# An antibody Fv at the surface of a CdiI immunity protein domain

The starting design is an antibody Fv whose heavy chain (HC) and light chain (LC) sit across helices and loops of a CdiI immunity protein domain-containing protein from Streptomyces carminius. All structures and outcomes here are computed predictions, plausible but untested by experiment.

Target: MSSWEVEVKFPRIKGFSWWVESDEYETLEEGLRAGMESEHPGGCRQELPLLAAEVQEALLLFPDPTELESSLRPVVPWASVSILRQILQLVNRHASEQH

Starting design: VH: EVQLVQSGAEVKKPGASVKVSCKASGYIKDLGELYWVRQAPGQGLEWIGEIDLFEGYTNFNEKFKSRATLTVDTSTSTAYLELSSLRSEDTAVYYCARFPFKYYWGQGTLVTVSS VL: DIQMTQSPSSLSASVGDRVTITCKASQNIYSVLAWFQQKPGKAPKGLIRSADKLLSGVPSRFSGSGSGTDFTLTISSLQPEDFATYYCQQYLEAPYTFGQGTKVEIK

Modelled complex:
């Protein structure tokens, strides 16, 4: 998949880069949670489900972790199976907590 | 701030194994991926492998794949590199590091392999 | 494996000089490249991610540029504390290989 195709298919994963890579947060979970909270209150119902859908599609499209990383990192330099699955877990947890 | 603290220096004979620990000051799964890198005296940096701290997947530089094992113990927030069948050319400082962002490095563990 | 070749292997420069270090990848790595500084007896320290994004706490005299196969680390005005060895690393695909290093000595 070309880097252009990645930008078209996964714009929300790319847009989440700020929260993943920010120096403001000491841990990965803190940054991810801040990103989830930044969509509150209106974006929780619209944007977070779309982000989760992109993550799920990326994981299905690239079942080999090495291929997932090399395919996404040209556009999403932090991409890994670990981080993507943590994003998915946190989106699901945020939805069920109904803050 | 997250800190990575490694075990102390070791002296080993050829054919032995070594197990280097890397303890995180916070919850280790929050680091994402942990990389192991070594540096022989007077030489450059060499990537050994990685462990995905959330899912447990490992990936190795082919050079080390048959002799290296990466593990994590989440109850103690400690990751381990075990290298077996040691040779004199395995003498190096071994680092654990967080990647691909933040770039926190442990202080290094000198492993000396000599007869 | 993606090979990373740095040049020069070493250089000597004076305080205040502009220093340029290059890193060449054996294949396209886009901008998936980091730069590290290592002082004698110490662990490496990150300087730059994504080819040109300065890490927190790194002085603004450091900058990175390039994409594809050719990358550059620049120190705009060398300071005494910049005496160190510098490494590039690609992290596009494993094994995540480093360049051989460039030793910067202060005259």
């Amino acid at each position: 998949m070309s880097s252009w195709e990645v930008e078209v298919k996964f714009p929300r994963i790319k847009g989440f880069s700020w929260w993943v890579e920010s120096d403001e947060y000491e841990t990965l979970e803190e940054g991810l949670r801040a990103g989830m909270e930044s969509e509150h209150p209106g974006g929780c119902r619209q944007e977070l489900p779309l982000l989760a859908a992109e993550v799920q599609e990326a994981l299905l499209l690239f079942p080999d972790p090495t291929e997932l990383e090399s395919s996404l990192r040209p556009v999403v330099p932090w991409a890994s199976v670990s981080i993507l699955r943590q994003i998915l877990q946190l989106v699901n947890r945020h939805a069920s907590e109904q803050h | 701030e997250v800190q990575l603290v490694q075990s102390g220096a070791e002296v080993k004979k050829p054919g032995a194994s070594v197990k280097v620990s890397c303890k995180a000051s916070g919850y280790i799964k929050d680091l994402g991926e942990l990389y192991w890198v070594r540096q022989a005296p007077g030489q450059g940096l060499e990537w050994i492998g990685e462990i995905d701290l959330f899912e447990g997947y490992t990936n190795f530089n082919e050079k080390f794949k048959s002799r290296a094992t990466l593990t994590v113990d989440t109850s103690t927030s400690t990751a381990y590199l075990e290298l077996s069948s040691l040779r004199s050319e395995d003498t190096a400082v071994y680092y654990c590091a967080r990647f691909p962002f933040k770039y926190y490095w442990g202080q290094g563990t000198l492993v000396t392999v000599s007869s | 494996d993606i090979q990373m070749t740095q040049s020069p292997s070493s250089l000597s420069a004076s305080v205040g000089d502009r220093v340029t270090i290059t890193c060449k990848a054996s294949q396209n790595i886009y901008s998936v490249l980091a730069w590290f500084q290592q002082k004698p007896g110490k662990a490496p320290k990150g300087l730059i991610r994504s080819a040109d994004k300065l890490l927190s706490g790194v002085p603004s005299r450091f900058s990175g540029s390039g994409s594809g196969t050719d990358f550059t680390l620049t120190i705009s005005s060398l300071q005494p504390e910049d005496f160190a060895t510098y490494y590039c690393q690609q992290y596009l695909e494993a094994p995540y290989t480093f360049g051989q290093g460039t030793k910067v000595e202060i005259k």

Numbering is sequential along each chain. Binder residues are marked HC or LC, and unmarked residues are the target's.

HC Phe101 rests on Val20 and Ile83, while HC Phe54 lies along the helix from Ser82 to Gln89. The LC covers Arg73, Pro74 and Pro77. Salt bridges join HC Glu33 to Arg73, HC Glu55 to Arg85 and LC Arg49 to Glu21. Each trial modifies the best design so far, called the reference, and is compared with it.

## The Val20 patch and its flanks

Trial 1 changes HC aspartate 30 to phenylalanine and HC phenylalanine 101 to methionine. The aspartate sits near like-charged Glu29, and the original ring touches Val20 and Ile83. On this prediction, the pair would make binding about the same. HC Phe30 meets Glu29 and Gln86, and HC Met101 adds Trp78, but the extra contact brings no evident benefit.

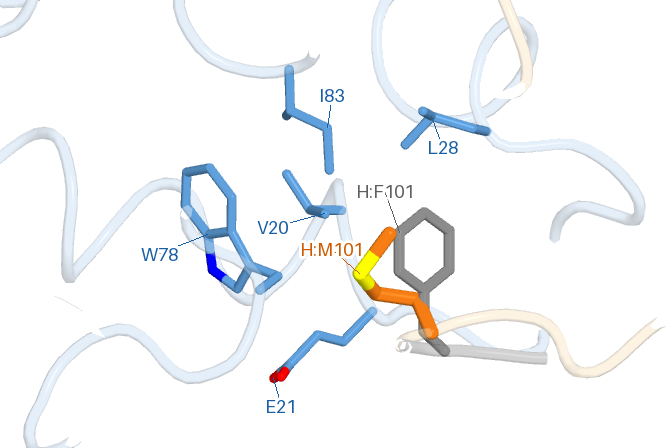
HC phenylalanine 101 to methionine beside Val20, Trp78 and Ile83, with the old side chain gray, the new one orange and target residues blue. Dashes in these pictures mark polar contacts in a single prediction; only those that persist from model to model count as bonds in the text.

Trial 2 changes LC leucine 55 to tryptophan and LC tyrosine 91 to lysine. The leucine grazes Asp23; the tyrosine touches Pro77 and hydrogen-bonds to Arg73 through its backbone. Consider this pair, which tends to leave predicted binding alone. LC Trp55 settles against Asp23, while LC Lys91 loses Pro77 but keeps the backbone bond, which needs no particular side chain.

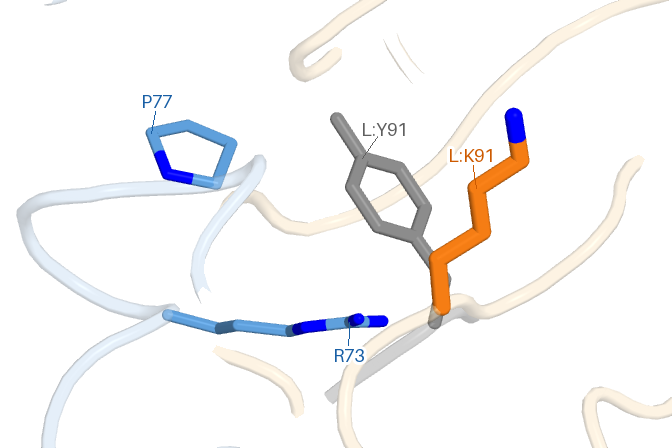
LC tyrosine 91 to lysine, with Arg73 and Pro77.

Trial 3 changes HC glutamate 55 to serine, at the Arg85 salt bridge, and HC phenylalanine 101 to leucine, over Val20 and Ile83. As modelled, the variant probably binds about as strongly. The bridge disappears, but HC Leu101 also reaches Glu21 and Leu28, so loss and gain may cancel.

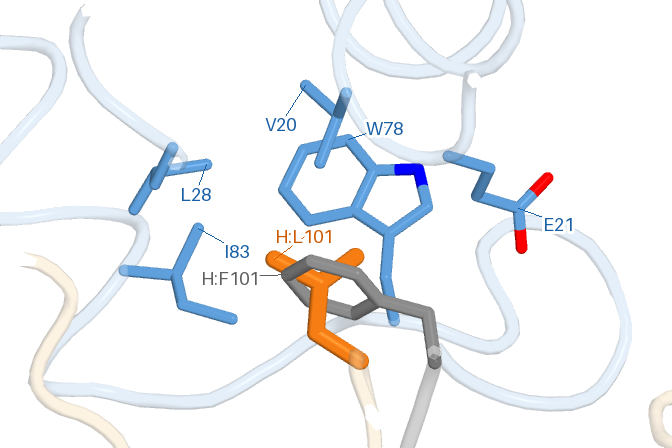
HC phenylalanine 101 to leucine, with Val20, Glu21, Leu28 and Ile83.

Trial 4 changes HC proline 100 to leucine and HC phenylalanine 101 to asparagine. The proline has no lasting contact, while the ring covers Val20 and Ile83. Think of this pair as a predicted upgrade to binding; it becomes the reference. HC Leu100 takes over Val20 and Ile83 and adds Trp78. HC Asn101 touches Glu21 and hydrogen-bonds to the backbone of Ser22 and Tyr25, and HC Lys102 gains a salt bridge with Glu26. The substitutions plausibly divide the work, one covering nonpolar surface and the other satisfying a polar loop.

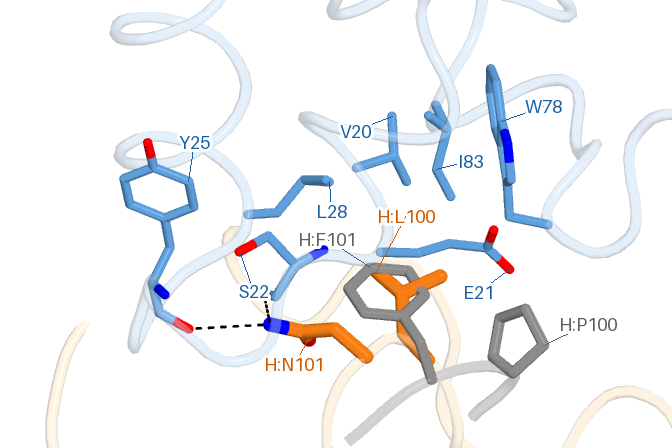
HC proline 100 to leucine and HC phenylalanine 101 to asparagine, with Val20, Ser22, Tyr25, Trp78 and Ile83.

## Around Pro65, Arg73 and Glu29

Trial 5 changes HC asparagine 59 to phenylalanine and LC tyrosine 91 to histidine. The former skims Thr66, and the latter's backbone bonds to Arg73. For this variant, the modelled interface binds much as before. HC Phe59 meets Pro65 and the backbone bond persists, but losing the bridge from HC Glu33 to Arg73 may offset any gain.

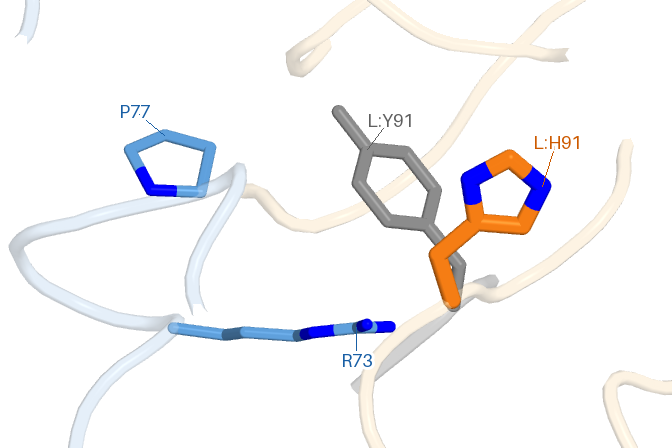
LC tyrosine 91 to histidine, with Arg73 and Pro77.

Trial 6 changes HC lysine 29 to glutamine and HC tyrosine 104 to histidine, positions that only brush Gln86 and Glu26, respectively. On this prediction, the substitutions would make little difference to binding. Both new residues stay equally marginal, which may be why.

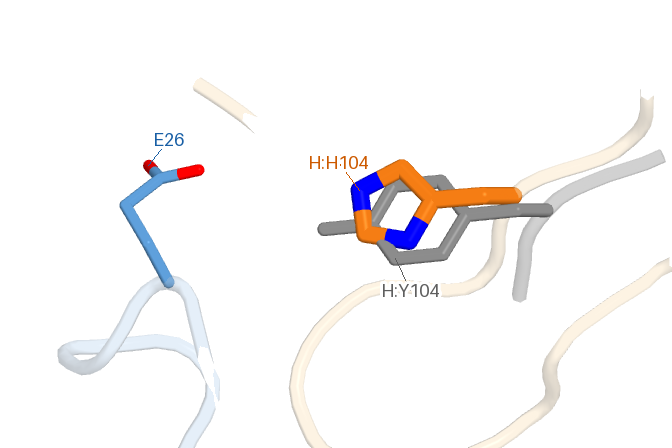
HC tyrosine 104 to histidine, beside Glu26.

Trial 7 changes HC tyrosine 57 to phenylalanine and LC tyrosine 91 to aspartate. The first tyrosine touches Pro65 and hydrogen-bonds to Thr66; the second's backbone holds Arg73. Consider this combination, which tends to worsen predicted binding. HC Phe57 shifts to Val81, and LC Asp91 forms a salt bridge with Arg73. That bridge may not repay the lost hydroxyl bond and the cost of removing water from a carboxylate.

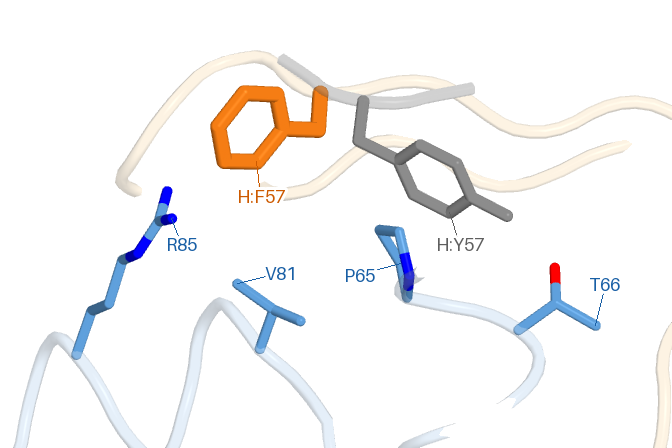
HC tyrosine 57 to phenylalanine, with Pro65, Thr66 and Val81.

Trial 8 changes HC aspartate 30 to arginine and LC valine 32 to aspartate. HC Asp30 touches Thr27 and pairs backbones with Leu28, near Glu29; the valine leans on Arg73. The variant is predicted to bind far less strongly. No reliable placement emerges, so contacts cannot explain the result, although both new charges look complementary to the target.

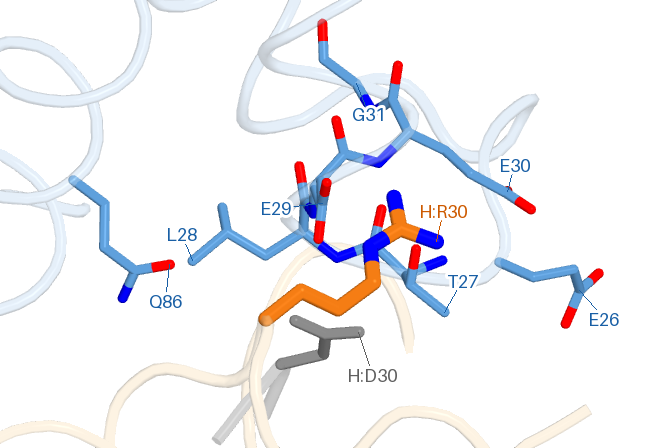
HC aspartate 30 to arginine, overlaid on the reference pose near Thr27, Leu28 and Glu29.

## The Pro74 and Asp23 loops

Trial 9 changes HC glycine 56 to leucine and LC serine 50 to tyrosine. The glycine makes no persistent contact, and the serine scarcely reaches Glu21 and Pro77. Think of this pair as an upgrade to computed binding, carried forward as the new reference. LC Tyr50 lies against Pro77 and hydrogen-bonds to the Pro74 backbone, while HC Leu56 remains unengaged. Aromatic rings sit well on proline, making the tyrosine the likelier contributor, though it is not tested alone.

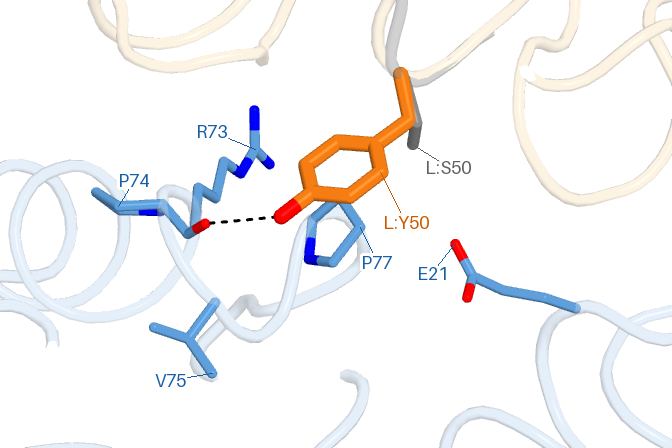
LC serine 50 to tyrosine, with Glu21, Pro74 and Pro77.

Trial 10 changes HC lysine 102 to asparagine and LC leucine 92 to valine. The lysine bonds to the Asp23 backbone and pairs with Glu26; the leucine spans Ser70 and Pro74. For this variant, the interface is predicted to bind worse. HC Asn102 only grazes Asp23, and LC Val92 keeps just Pro74. The missing charge and shorter reach could both contribute.

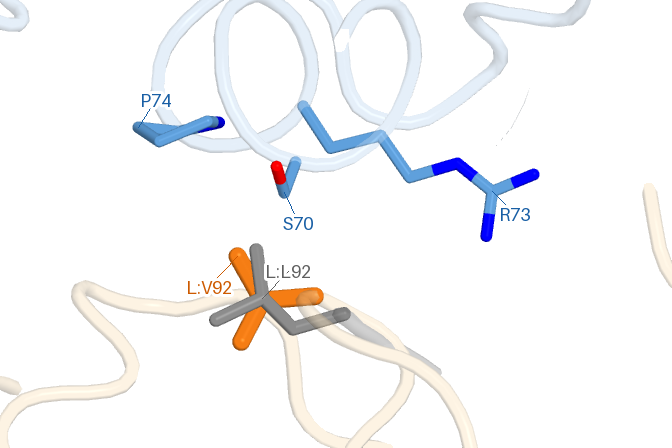
LC leucine 92 to valine, with Ser70 and Pro74.

Trial 11 changes HC aspartate 52 to histidine and HC lysine 102 to aspartate. HC Asp52 hydrogen-bonds to Ser82, and the lysine holds Asp23 and Glu26. On this prediction, the pair would make binding much weaker. HC His52 still touches Ser82 but bonds to Glu69 instead. HC Asp102 disengages, probably repelled by the acidic loop.

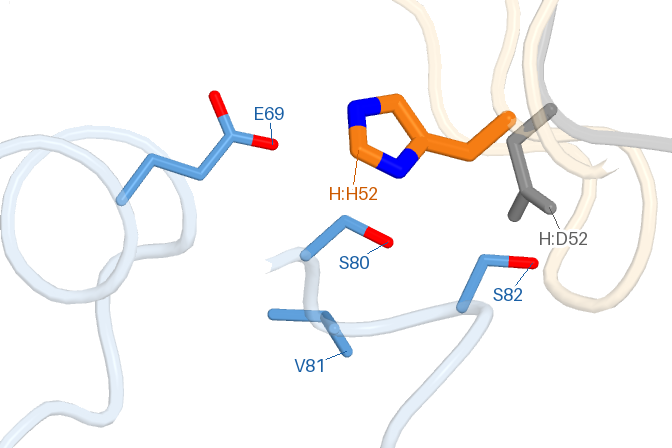
HC aspartate 52 to histidine, with Glu69 and Ser82.

## Leu28 and the surrounding surface

Trial 12 changes HC leucine 31 to proline and HC leucine 100 to serine. The first leucine brushes Thr27 and Leu28; the second nestles among Val20, Leu28 and Trp78. Consider these substitutions, which tend to weaken modelled binding. HC Pro31 contacts Leu28, Ser82, Ile83 and Gln86, but HC Ser100 loses its hold. The new contacts apparently cannot replace the leucine's nonpolar fit.

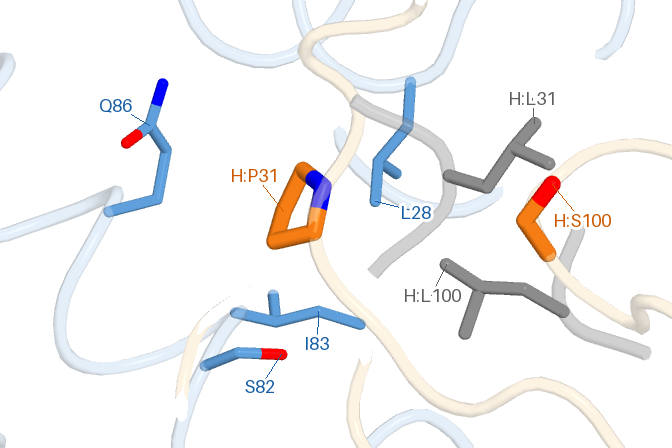
HC leucine 31 to proline and HC leucine 100 to serine, with the old binder overlaid on the new pose near Leu28, Ser82, Ile83 and Gln86.

Trial 13 changes HC tyrosine 57 to asparagine and HC leucine 100 to aspartate. In this reference the tyrosine hydrogen-bonds to Arg85, and the leucine covers Val20, Leu28 and Trp78. As computed, the variant probably binds far less strongly. Neither replacement keeps a stable contact, and a charge facing nonpolar surface is likely costly.

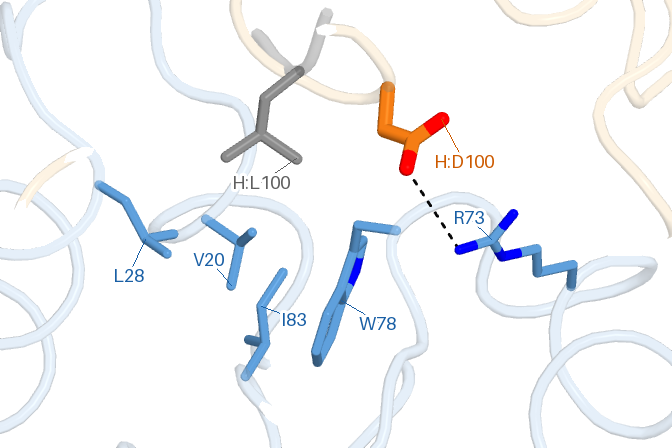
HC leucine 100 to aspartate, with Val20, Leu28 and Trp78.

Trial 14 changes HC leucine 31 to methionine and LC tyrosine 91 to phenylalanine. The leucine skims Thr27 and Leu28, and the tyrosine's backbone bonds to Arg73. Think of this pair as a predicted downgrade to binding. HC Met31 makes no lasting contact, and LC Phe91 keeps the bond. HC Asp30 trades its backbone pairing for other bonds to Leu28 and Glu29, but the contacts offer no clear cause.

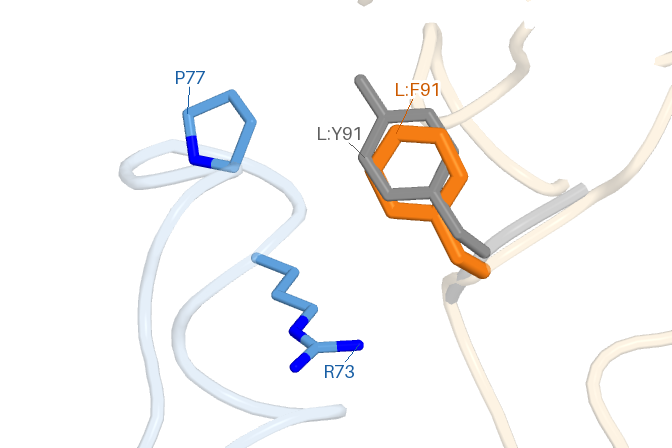
LC tyrosine 91 to phenylalanine, with Arg73 and Pro77.

Trial 15 changes HC aspartate 30 to lysine and HC glutamate 55 to aspartate. HC Asp30 touches Thr27 and pairs backbones with Leu28 and Glu29; the glutamate lies along Arg85 in a salt bridge. For this variant, the modelled interface binds far worse. HC Lys30 loses the Glu29 backbone bond, and the shorter HC Asp55 keeps the bridge without the close fit. These modest losses do not fully explain so large a decline.

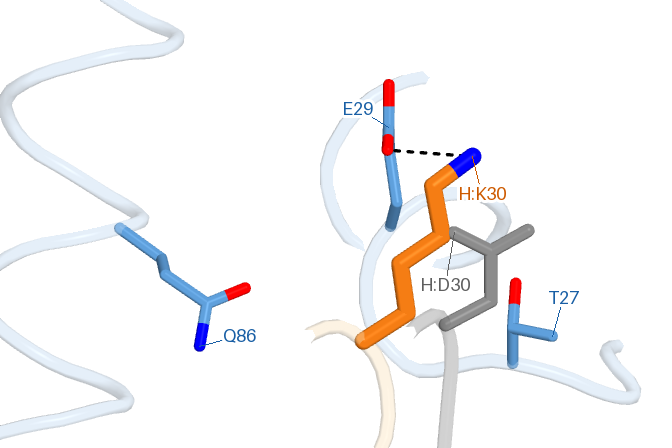
HC aspartate 30 to lysine, with Thr27 and Glu29.

Trial 16 changes HC leucine 100 to tyrosine and LC tyrosine 50 to leucine. HC Leu100 contacts Val20, Leu28 and Trp78, while LC Tyr50 engages Pro74 and Pro77. On this prediction, the exchange would make binding much weaker. The Fv cannot be placed with confidence, so crowding by the new ring and loss of the Pro74 bond remain conjectures.

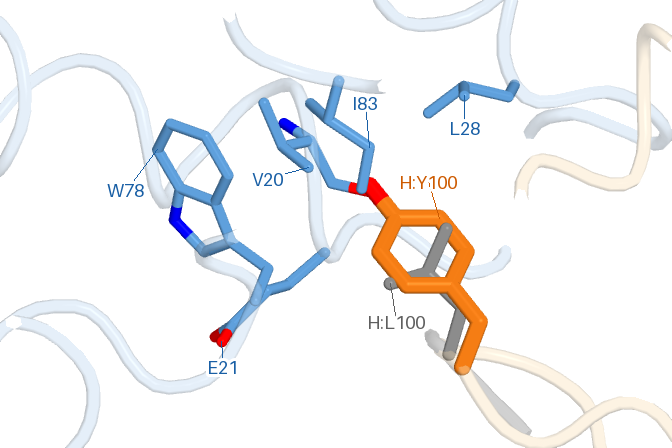
HC leucine 100 to tyrosine, with Val20, Leu28 and Trp78.

## The whole interface

The best design comes from trial 9 and is predicted to bind far better than the start, in a confidently modelled pose. It carries HC glycine 56 to leucine, HC proline 100 to leucine, HC phenylalanine 101 to asparagine and LC serine 50 to tyrosine.

Final design: VH: EVQLVQSGAEVKKPGASVKVSCKASGYIKDLGELYWVRQAPGQGLEWIGEIDLFELYTNFNEKFKSRATLTVDTSTSTAYLELSSLRSEDTAVYYCARFLNKYYWGQGTLVTVSS VL: DIQMTQSPSSLSASVGDRVTITCKASQNIYSVLAWFQQKPGKAPKGLIRYADKLLSGVPSRFSGSGSGTDFTLTISSLQPEDFATYYCQQYLEAPYTFGQGTKVEIK

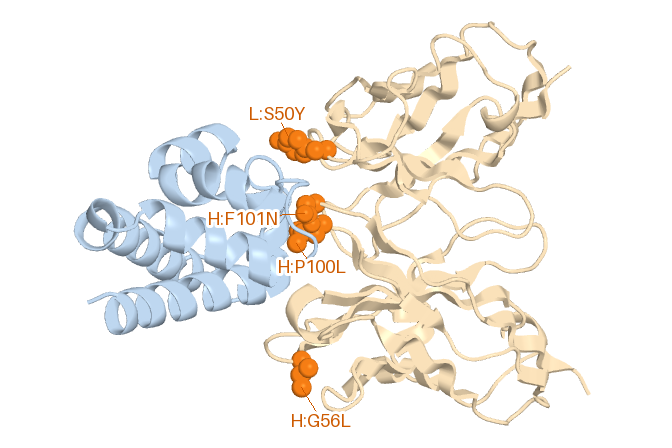
The final complex, with the target pale blue, the binder pale orange and side chains that differ from the start as orange spheres.

Because the substitutions come in pairs, individual preferences are inferred. The predictions favor a medium-sized aliphatic residue at HC 100 against Val20, Leu28 and Trp78. Beside it they favor a small amide at HC 101 for the loop backbone and a positive charge at HC 102 for Asp23 and Glu26. At LC 50, a hydroxyl-bearing ring suits Pro77 and the Pro74 backbone. They also favor keeping HC Glu55 and HC Tyr57 at Arg85, and HC Asp30 paired with the target's backbone.

The predictions disfavor small polar, acidic or bulky aromatic residues at HC 100, and loss or reversal of the charge at HC 102. They also caution against matching charges by proximity alone: although Glu29 is close by, both variants with a basic residue at HC 30 are expected to bind far more weakly.